# Antibody variants against a BACON domain-containing protein

Our target is a BACON domain-containing protein from Bacteroidota.

Target sequence: MITCLLFGVIAQANVNLRYYNKDSKTHKFEVKIAGSTKTVEFGSSRTASVTIQGGSEKAEIKTDCGWITVTNNSKIEIKDGCIVIK

Starting antibody Fv, numbered sequentially along each chain: VH: EVQLVQSGAEVKKPGESLKISCKGSGYDFTEYAIGWVRQMPGKGLEWMGDIWPKKSYTTYSEKFKVQVTISADKSISTAYLQWSSLKASDTAMYYCARTEGGYYSHAIRYFAYWGQGTLVTVSS VL: DIVMTQTPLSLSVTPGQPASISCRSSQSVLGSNGNSYLHWYLQKPGQSPQLLIYKASNRASGVPDRFSGSGSGTDFTLKISRVEAEDVGVYYCSQVWGREGTFGQGTKVEIK

Backbone model:
Amino acid sequence: MITCLLFGVIAQANVNLRYYNKDSKTHKFEVKIAGSTKTVEFGSSRTASVTIQGGSEKAEIKTDCGWITVTNNSKIEIKDGCIVIK
Amino acid sequence: EVQLVQSGAEVKKPGESLKISCKGSGYDFTEYAIGWVRQMPGKGLEWMGDIWPKKSYTTYSEKFKVQVTISADKSISTAYLQWSSLKASDTAMYYCARTEGGYYSHAIRYFAYWGQGTLVTVSS
Amino acid sequence: DIVMTQTPLSLSVTPGQPASISCRSSQSVLGSNGNSYLHWYLQKPGQSPQLLIYKASNRASGVPDRFSGSGSGTDFTLKISRVEAEDVGVYYCSQVWGREGTFGQGTKVEIK
Repeated sequence: MITCLLFGVIAQANVNLRYYNKDSKTHKFEVKIAGSTKTVEFGSSRTASVTIQGGSEKAEIKTDCGWITVTNNSKIEIKDGCIVIK
Repeated sequence: EVQLVQSGAEVKKPGESLKISCKGSGYDFTEYAIGWVRQMPGKGLEWMGDIWPKKSYTTYSEKFKVQVTISADKSISTAYLQWSSLKASDTAMYYCARTEGGYYSHAIRYFAYWGQGTLVTVSS
Repeated sequence: DIVMTQTPLSLSVTPGQPASISCRSSQSVLGSNGNSYLHWYLQKPGQSPQLLIYKASNRASGVPDRFSGSGSGTDFTLKISRVEAEDVGVYYCSQVWGREGTFGQGTKVEIK
């Protein structure tokens, strides 16, 4: 990535998720990515995509059923505040 | 019927490598996490880590993270625990265990099905 | 990690009498959905561990109803209403709520 550094452009790895939230509740989960902590929202009763930015292809999500590790391009389902990776 | 069958007992010398196995049958091997649990002679249970074979996601206890490698070969429904260089302190019974449900957040990965154990003895 | 502390570490029980084992976690294992993610295992002499109770109070398949679990958050109890000879072994509480799983030290139950 020398060329990117020379022009001040740094390619960032992120975690893109395709999710289906089966709950009628929007979930706001704590997420750790590359040492940073943020909150990510998963809209109620929908299938959508979300991108977790932070320079890593892995993230840890604190759900109502504890932590789970997800990777870039994971497909997930949310039910009763718990995540199942598909 | 769900079964976890582990490889046989091992007698090794310090510095040798070892890979022990856990073969799952009677269920879709790729959909459930397999964990490894150590029990040193006369001691309690220690959670070592787990693997979800479908995506090869692993989680390690910080204690064991640099000491062992956990892997799986889903084509033969087998999980592995591996040392590159055994120590006498690795002498223990090692269990594999499978979760009750599918792969969910960590809190639901309690172990409903257990292998018979593999006794590993490391002595000079 | 989440430290699980069991008390007592050893019990000697007259057959037919009750037994009670306490487990305390260093952090809450209570989910916002109301479940406590604390599990109990029994290891009988010479055997692999077996699941007794999951999510604090649910008996695993085939577990007699003399076993019950209770508690929430950080404080949990396993009760055996009438101890039988087949209940001898070491009882462990366990969680996988945190990043990594942990077990309590174990409580050895013996018949006196």

Every structure and every effect on binding we discuss comes from computation, with no experiment behind it.

## Variant 1

Carrying heavy-chain p.Ser105Lys in CDR-H3 and light-chain p.Gly31Asp in CDR-L1, the modelled complex appears less stable than that of the start, our working design for now. Both swaps add charge and bulk, but neither antibody can be placed reliably on the target, and we cannot apportion the loss.

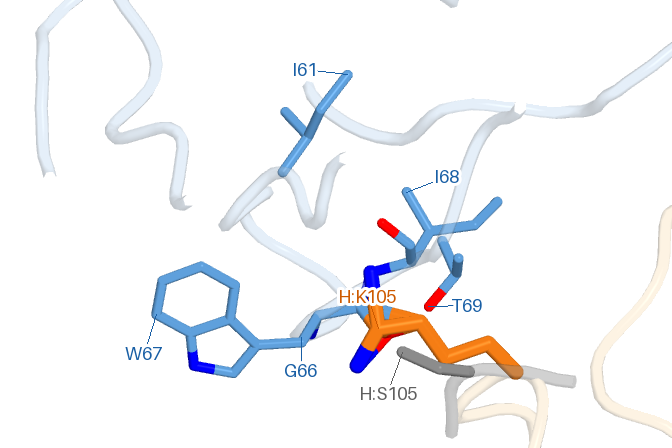
Heavy-chain p.Ser105Lys near target Trp67 and Ile68, the old binder overlaid on the new pose, with the old side chain gray, the new orange and target residues blue. Only one of the repeated predictions is pictured each time, with dashes for its possible hydrogen bonds; the description keeps to bonds found in a majority of the models.

## Variant 2

With light-chain p.Arg99Leu in place in CDR-L3, predicted binding falls. Leucine gives up arginine's charge and side-chain hydrogen bonding, which may matter, though we have no dependable geometry to check. We keep arginine.

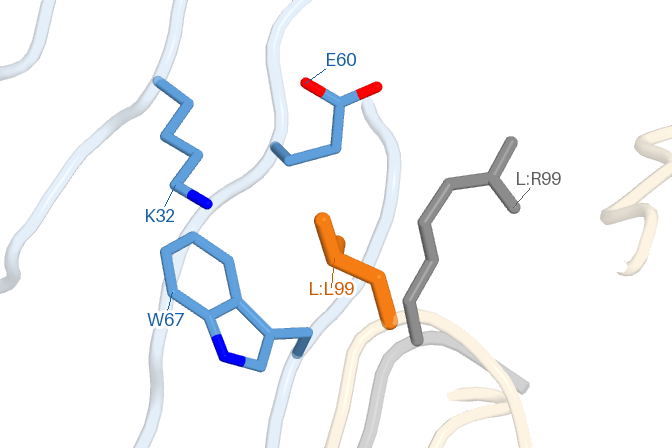
Light-chain p.Arg99Leu with target Lys32, Glu60 and Trp67.

## Variant 3

The computed effect of light-chain p.Asn33Asp on binding is detrimental. This CDR-L1 swap preserves size, so the negative charge is a plausible cause, but the structures are too uncertain to say. Asparagine stays.

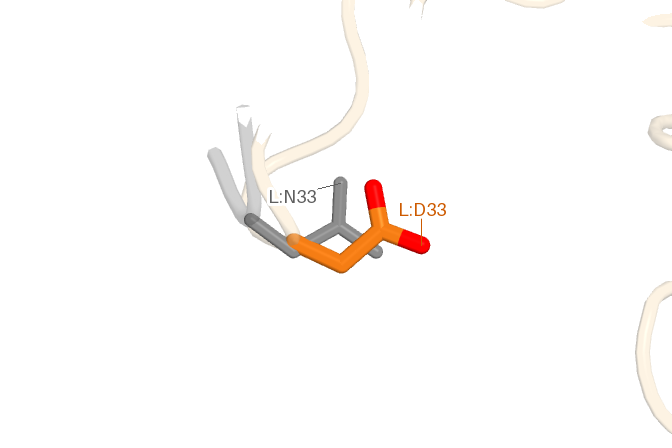
Light-chain p.Asn33Asp, the old binder overlaid on the new pose, with no target residue near enough to draw.

## Variant 4

Here light-chain p.Trp97Lys, in CDR-L3, lowers predicted binding. We trade a broad aromatic ring for a flexible, charged chain. Without trustworthy contacts, either the lost ring or the new charge could be responsible, and we keep tryptophan.

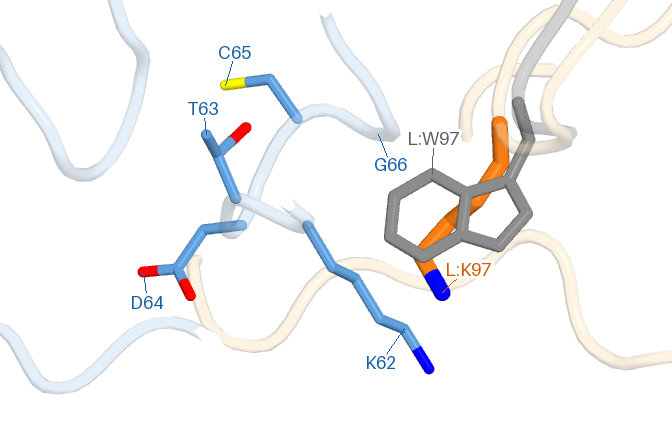
Light-chain p.Trp97Lys beside target Lys62 through Gly66.

## Variant 5

Carrying heavy-chain p.Ser105Val and light-chain p.Trp97Glu, the modelled complex appears less stable than the working design. Both charges at light-chain position 97 have now accompanied a loss, but the CDR-H3 swap and an unsettled pose cloud that reading. We take neither swap.

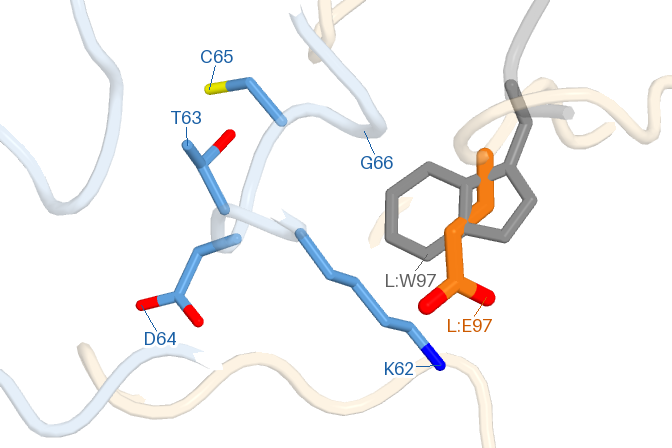
Light-chain p.Trp97Glu beside target Lys62 through Gly66.

## Variant 6

With light-chain p.Trp97Val in place, expected binding falls. Again we lack reliable contacts, but valine is nonpolar, so hydrophobicity alone seems insufficient; size or ring shape may count. The start remains our working design.

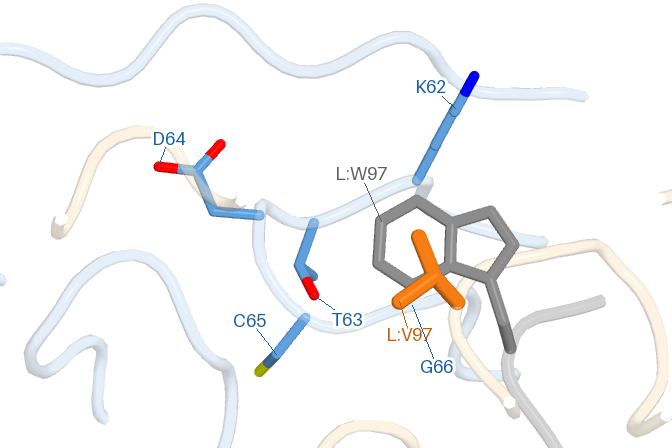
Light-chain p.Trp97Val beside target Lys62 through Gly66.

## Variant 7

The joint effect of heavy-chain p.Lys54Gln in CDR-H2 and heavy-chain p.Ser105Gln in CDR-H3 on predicted binding is roughly neutral. We do get a readable structure: heavy-chain Gln54 grazes target Lys86, and heavy-chain Gln105 rests against target Ile68. These contacts bring no clear advantage, so the working design stands.

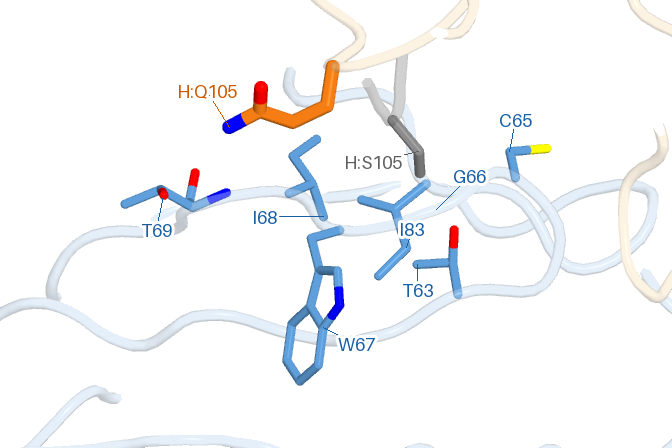
Heavy-chain p.Ser105Gln with target Trp67, Ile68 and Ile83.

## Variant 8

Here heavy-chain p.Gly102Lys in CDR-H3 and light-chain p.Trp97Phe in CDR-L3 together raise predicted binding, and both enter the working design.

Light-chain Phe97 lies against target Cys65 and Gly66, and its backbone hydrogen-bonds to that of target Trp67. Glycine, lacking a side chain, can let a flat ring come close. Heavy-chain Lys102 makes no consistent target contact, yet could alter its loop's shape. With no reliable earlier pose and both swaps arriving together, we cannot credit either alone.

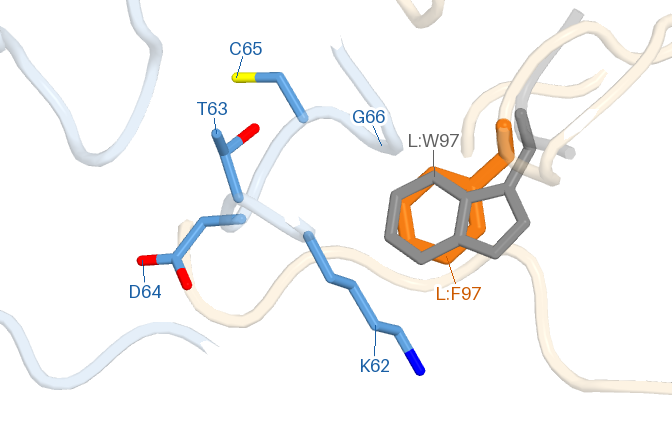
Light-chain p.Trp97Phe beside target Lys62 through Gly66.

## Variant 9

Carrying heavy-chain p.Tyr57Lys in CDR-H2 and light-chain p.Gly98Tyr in CDR-L3, the modelled complex appears far less stable than the working design.

Beforehand, heavy-chain Tyr57 hydrogen-bonds to target Thr71 and leans on target Ile85, while light-chain Gly98 just brushes target Trp67. Afterwards, the antibody's placement is uncertain. Lysine may forfeit the ring's packing, or the new tyrosine may crowd its loop. We drop both.

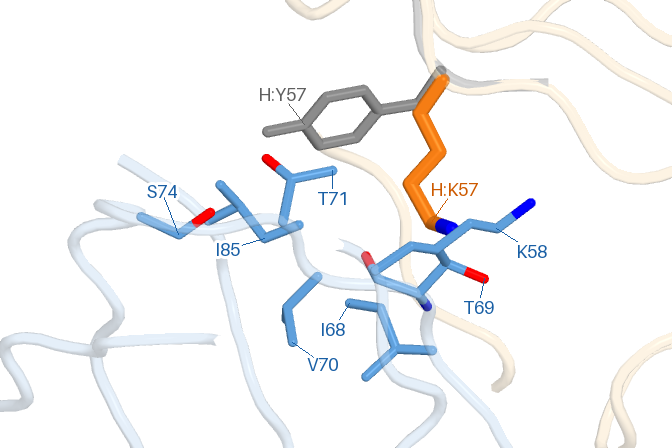
Heavy-chain p.Tyr57Lys, overlaid on the earlier design's pose, with target Val70, Thr71, Ser74 and Ile85.

## Variant 10

With light-chain p.Tyr37Asn in place, predicted binding falls sharply. This CDR-L1 tyrosine presses on target Cys65, and with asparagine no dependable pose emerges. A short polar amide probably cannot replace a ring against that nonpolar residue, so tyrosine stays.

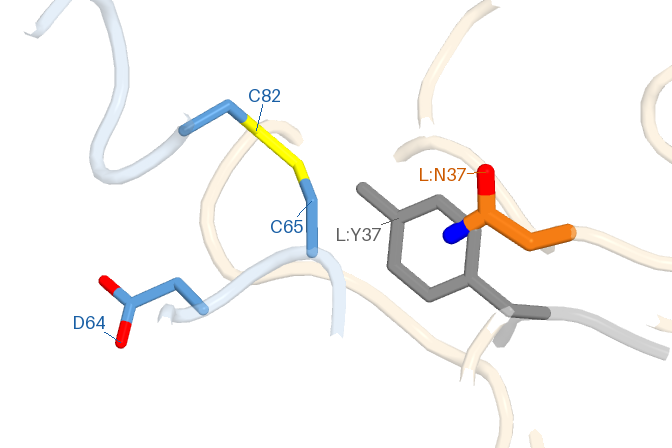
Light-chain p.Tyr37Asn with target Asp64, Cys65 and Cys82.

## Variant 11

The computed effect of heavy-chain p.Ala107Pro in CDR-H3 plus light-chain p.Phe97Lys on binding is detrimental. In the working design, heavy-chain Ala107 skims target Cys65 and light-chain Phe97 covers target Cys65 and Gly66; the variant cannot be positioned reliably. Losing the ring is a plausible cause, as in variant 4, though proline may contribute. We keep neither swap.

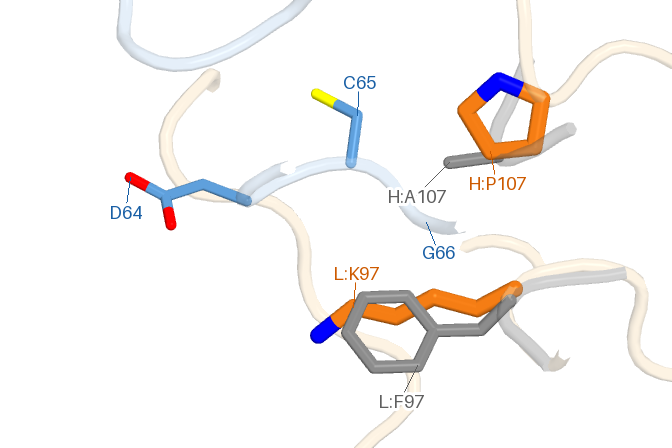
Light-chain p.Phe97Lys and heavy-chain p.Ala107Pro with target Asp64, Cys65 and Gly66.

## Variant 12

Here heavy-chain p.Trp52Tyr, in CDR-H2, raises predicted binding and joins the working design. Tryptophan sits against target Ile85, whereas tyrosine meets both Ile85 and Lys86.

Notice the neighbours too. Heavy-chain Lys54 and Tyr103 gain packing against target Lys86, and heavy-chain Tyr57 against target Val70, although heavy-chain Lys55 loses its hydrogen bond to the target's Lys86 backbone. The smaller ring may let these loops settle around the end of the target chain.

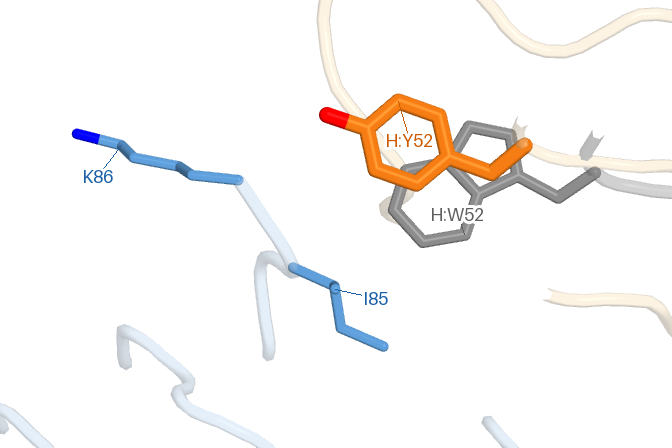
Heavy-chain p.Trp52Tyr with target Ile85 and Lys86.

## Variant 13

Carrying light-chain p.Phe97Asn, the modelled complex appears far less stable than the working design. We remove the ring lying on target Cys65 and Gly66, and the pose becomes uncertain. Asparagine could in principle keep the backbone bond to target Trp67, so we infer that side-chain packing matters. Phenylalanine stays.

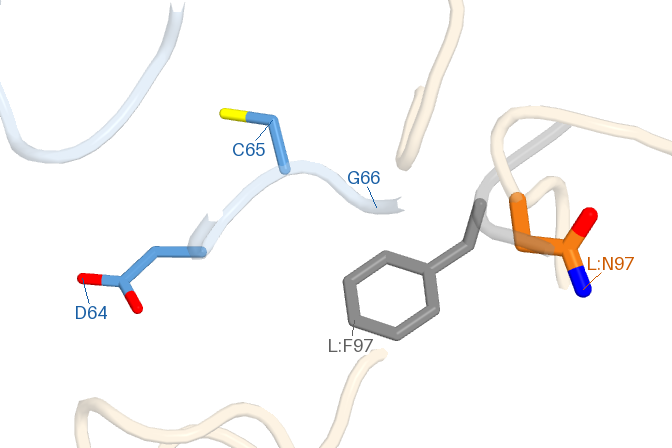
Light-chain p.Phe97Asn with target Asp64, Cys65 and Gly66.

## Variant 14

With heavy-chain p.Lys54Gln and light-chain p.Asn33His in place, predicted binding stays about level.

In CDR-H2, lysine's packing against target Lys86 fades to a faint touch with glutamine. In CDR-L1, asparagine only grazes target Cys65, Asp80 and Cys82, while histidine rests on Asp80 and hydrogen-bonds to its backbone. A loss and a gain may cancel, or neither may matter much. The working design is unchanged.

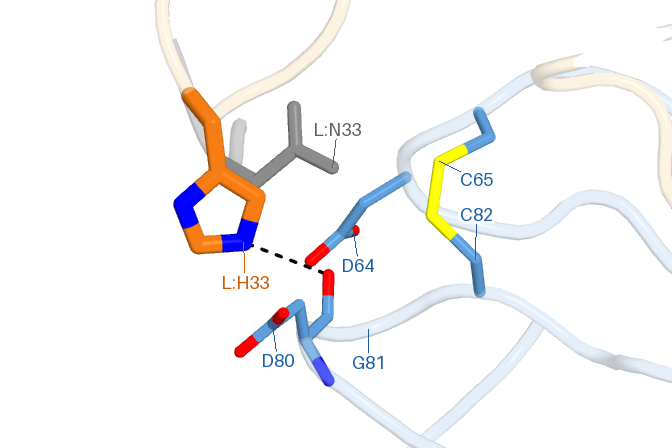
Light-chain p.Asn33His with target Cys65, Asp80 and Cys82.

## Variant 15

The effect of heavy-chain p.His106Pro on predicted binding is strongly favorable, and we carry this CDR-H3 swap forward.

Histidine lies along target Cys65, Gly66, Trp67 and Ile68, hydrogen-bonding to the Trp67 backbone. Proline lets go of Trp67 and keeps the rest. Meanwhile heavy-chain Arg109 picks up a hydrogen bond to that backbone, heavy-chain Ala107 closes onto target Cys65, and a like-charge encounter between light-chain Arg99 and target Lys32 disappears. Proline restricts the backbone, so it may hold the loop in a shape that serves its neighbours.

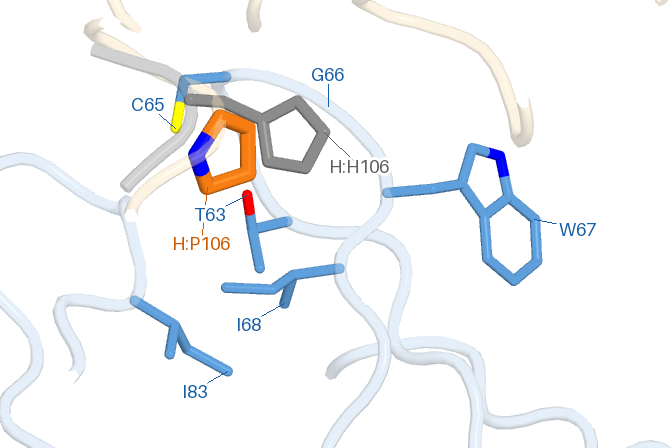
Heavy-chain p.His106Pro with target Cys65, Gly66, Trp67 and Ile68.

## Variant 16

Here light-chain p.Phe97Val lowers predicted binding. Valine keeps the contact with target Gly66 and the backbone bond to target Trp67, but no longer packs against target Cys65. Light-chain Arg99 also brings its charge close to target Lys32 again. Valine probably lacks the ring's reach, which fits variant 6, so we retain phenylalanine.

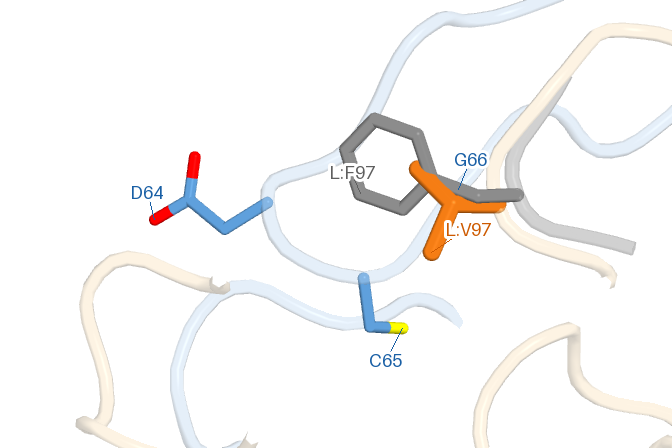
Light-chain p.Phe97Val with target Asp64, Cys65 and Gly66.

## What the target wants from a binder

Our best design overall is variant 15, with heavy-chain p.Trp52Tyr, p.Gly102Lys and p.His106Pro, and light-chain p.Trp97Phe. It is predicted to bind far better than the start, through a confidently modelled interface.

Final sequence: VH: EVQLVQSGAEVKKPGESLKISCKGSGYDFTEYAIGWVRQMPGKGLEWMGDIYPKKSYTTYSEKFKVQVTISADKSISTAYLQWSSLKASDTAMYYCARTEGKYYSPAIRYFAYWGQGTLVTVSS VL: DIVMTQTPLSLSVTPGQPASISCRSSQSVLGSNGNSYLHWYLQKPGQSPQLLIYKASNRASGVPDRFSGSGSGTDFTLKISRVEAEDVGVYYCSQVFGREGTFGQGTKVEIK

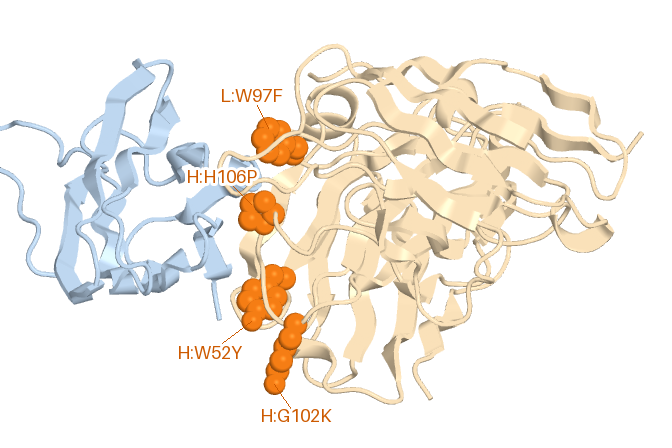
The whole final complex, target pale blue and binder pale orange, with side chains that differ from the start as orange spheres.

Around target Cys65 and Gly66, the predictions favor aromatic rings, supplied by light-chain Tyr37 and Phe97. Alongside them they favor compact, rigid heavy-chain Pro106, which also meets target Ile68. Around target Ile85 and Lys86, they prefer tyrosine to tryptophan at heavy-chain position 52, where it packs and, in the final model, hydrogen-bonds to the Lys86 backbone.

Other roles we read mainly from that model. Heavy-chain Tyr57, Tyr103 and Tyr104 together cover the target's nonpolar Ile68, Val70, Val84 and Ile85. Heavy-chain Lys54, Tyr104, Ser105 and Arg109 hydrogen-bond to the target backbone, and light-chain Ser32 to target Asp64. Light-chain Arg99 forms a salt bridge with target Glu60, which may explain why leucine fares worse there. The contribution of heavy-chain Lys102 remains unresolved.

The predictions disfavor small or charged side chains at light-chain position 97, asparagine at light-chain 37 and aspartate at light-chain 33, as well as heavy-chain Lys57 paired with light-chain Tyr98. What they favor is rings sized to the target's nonpolar patches, hydrogen bonds to its exposed backbone, and a positive charge that reaches target Glu60 while keeping clear of the charge on target Lys32.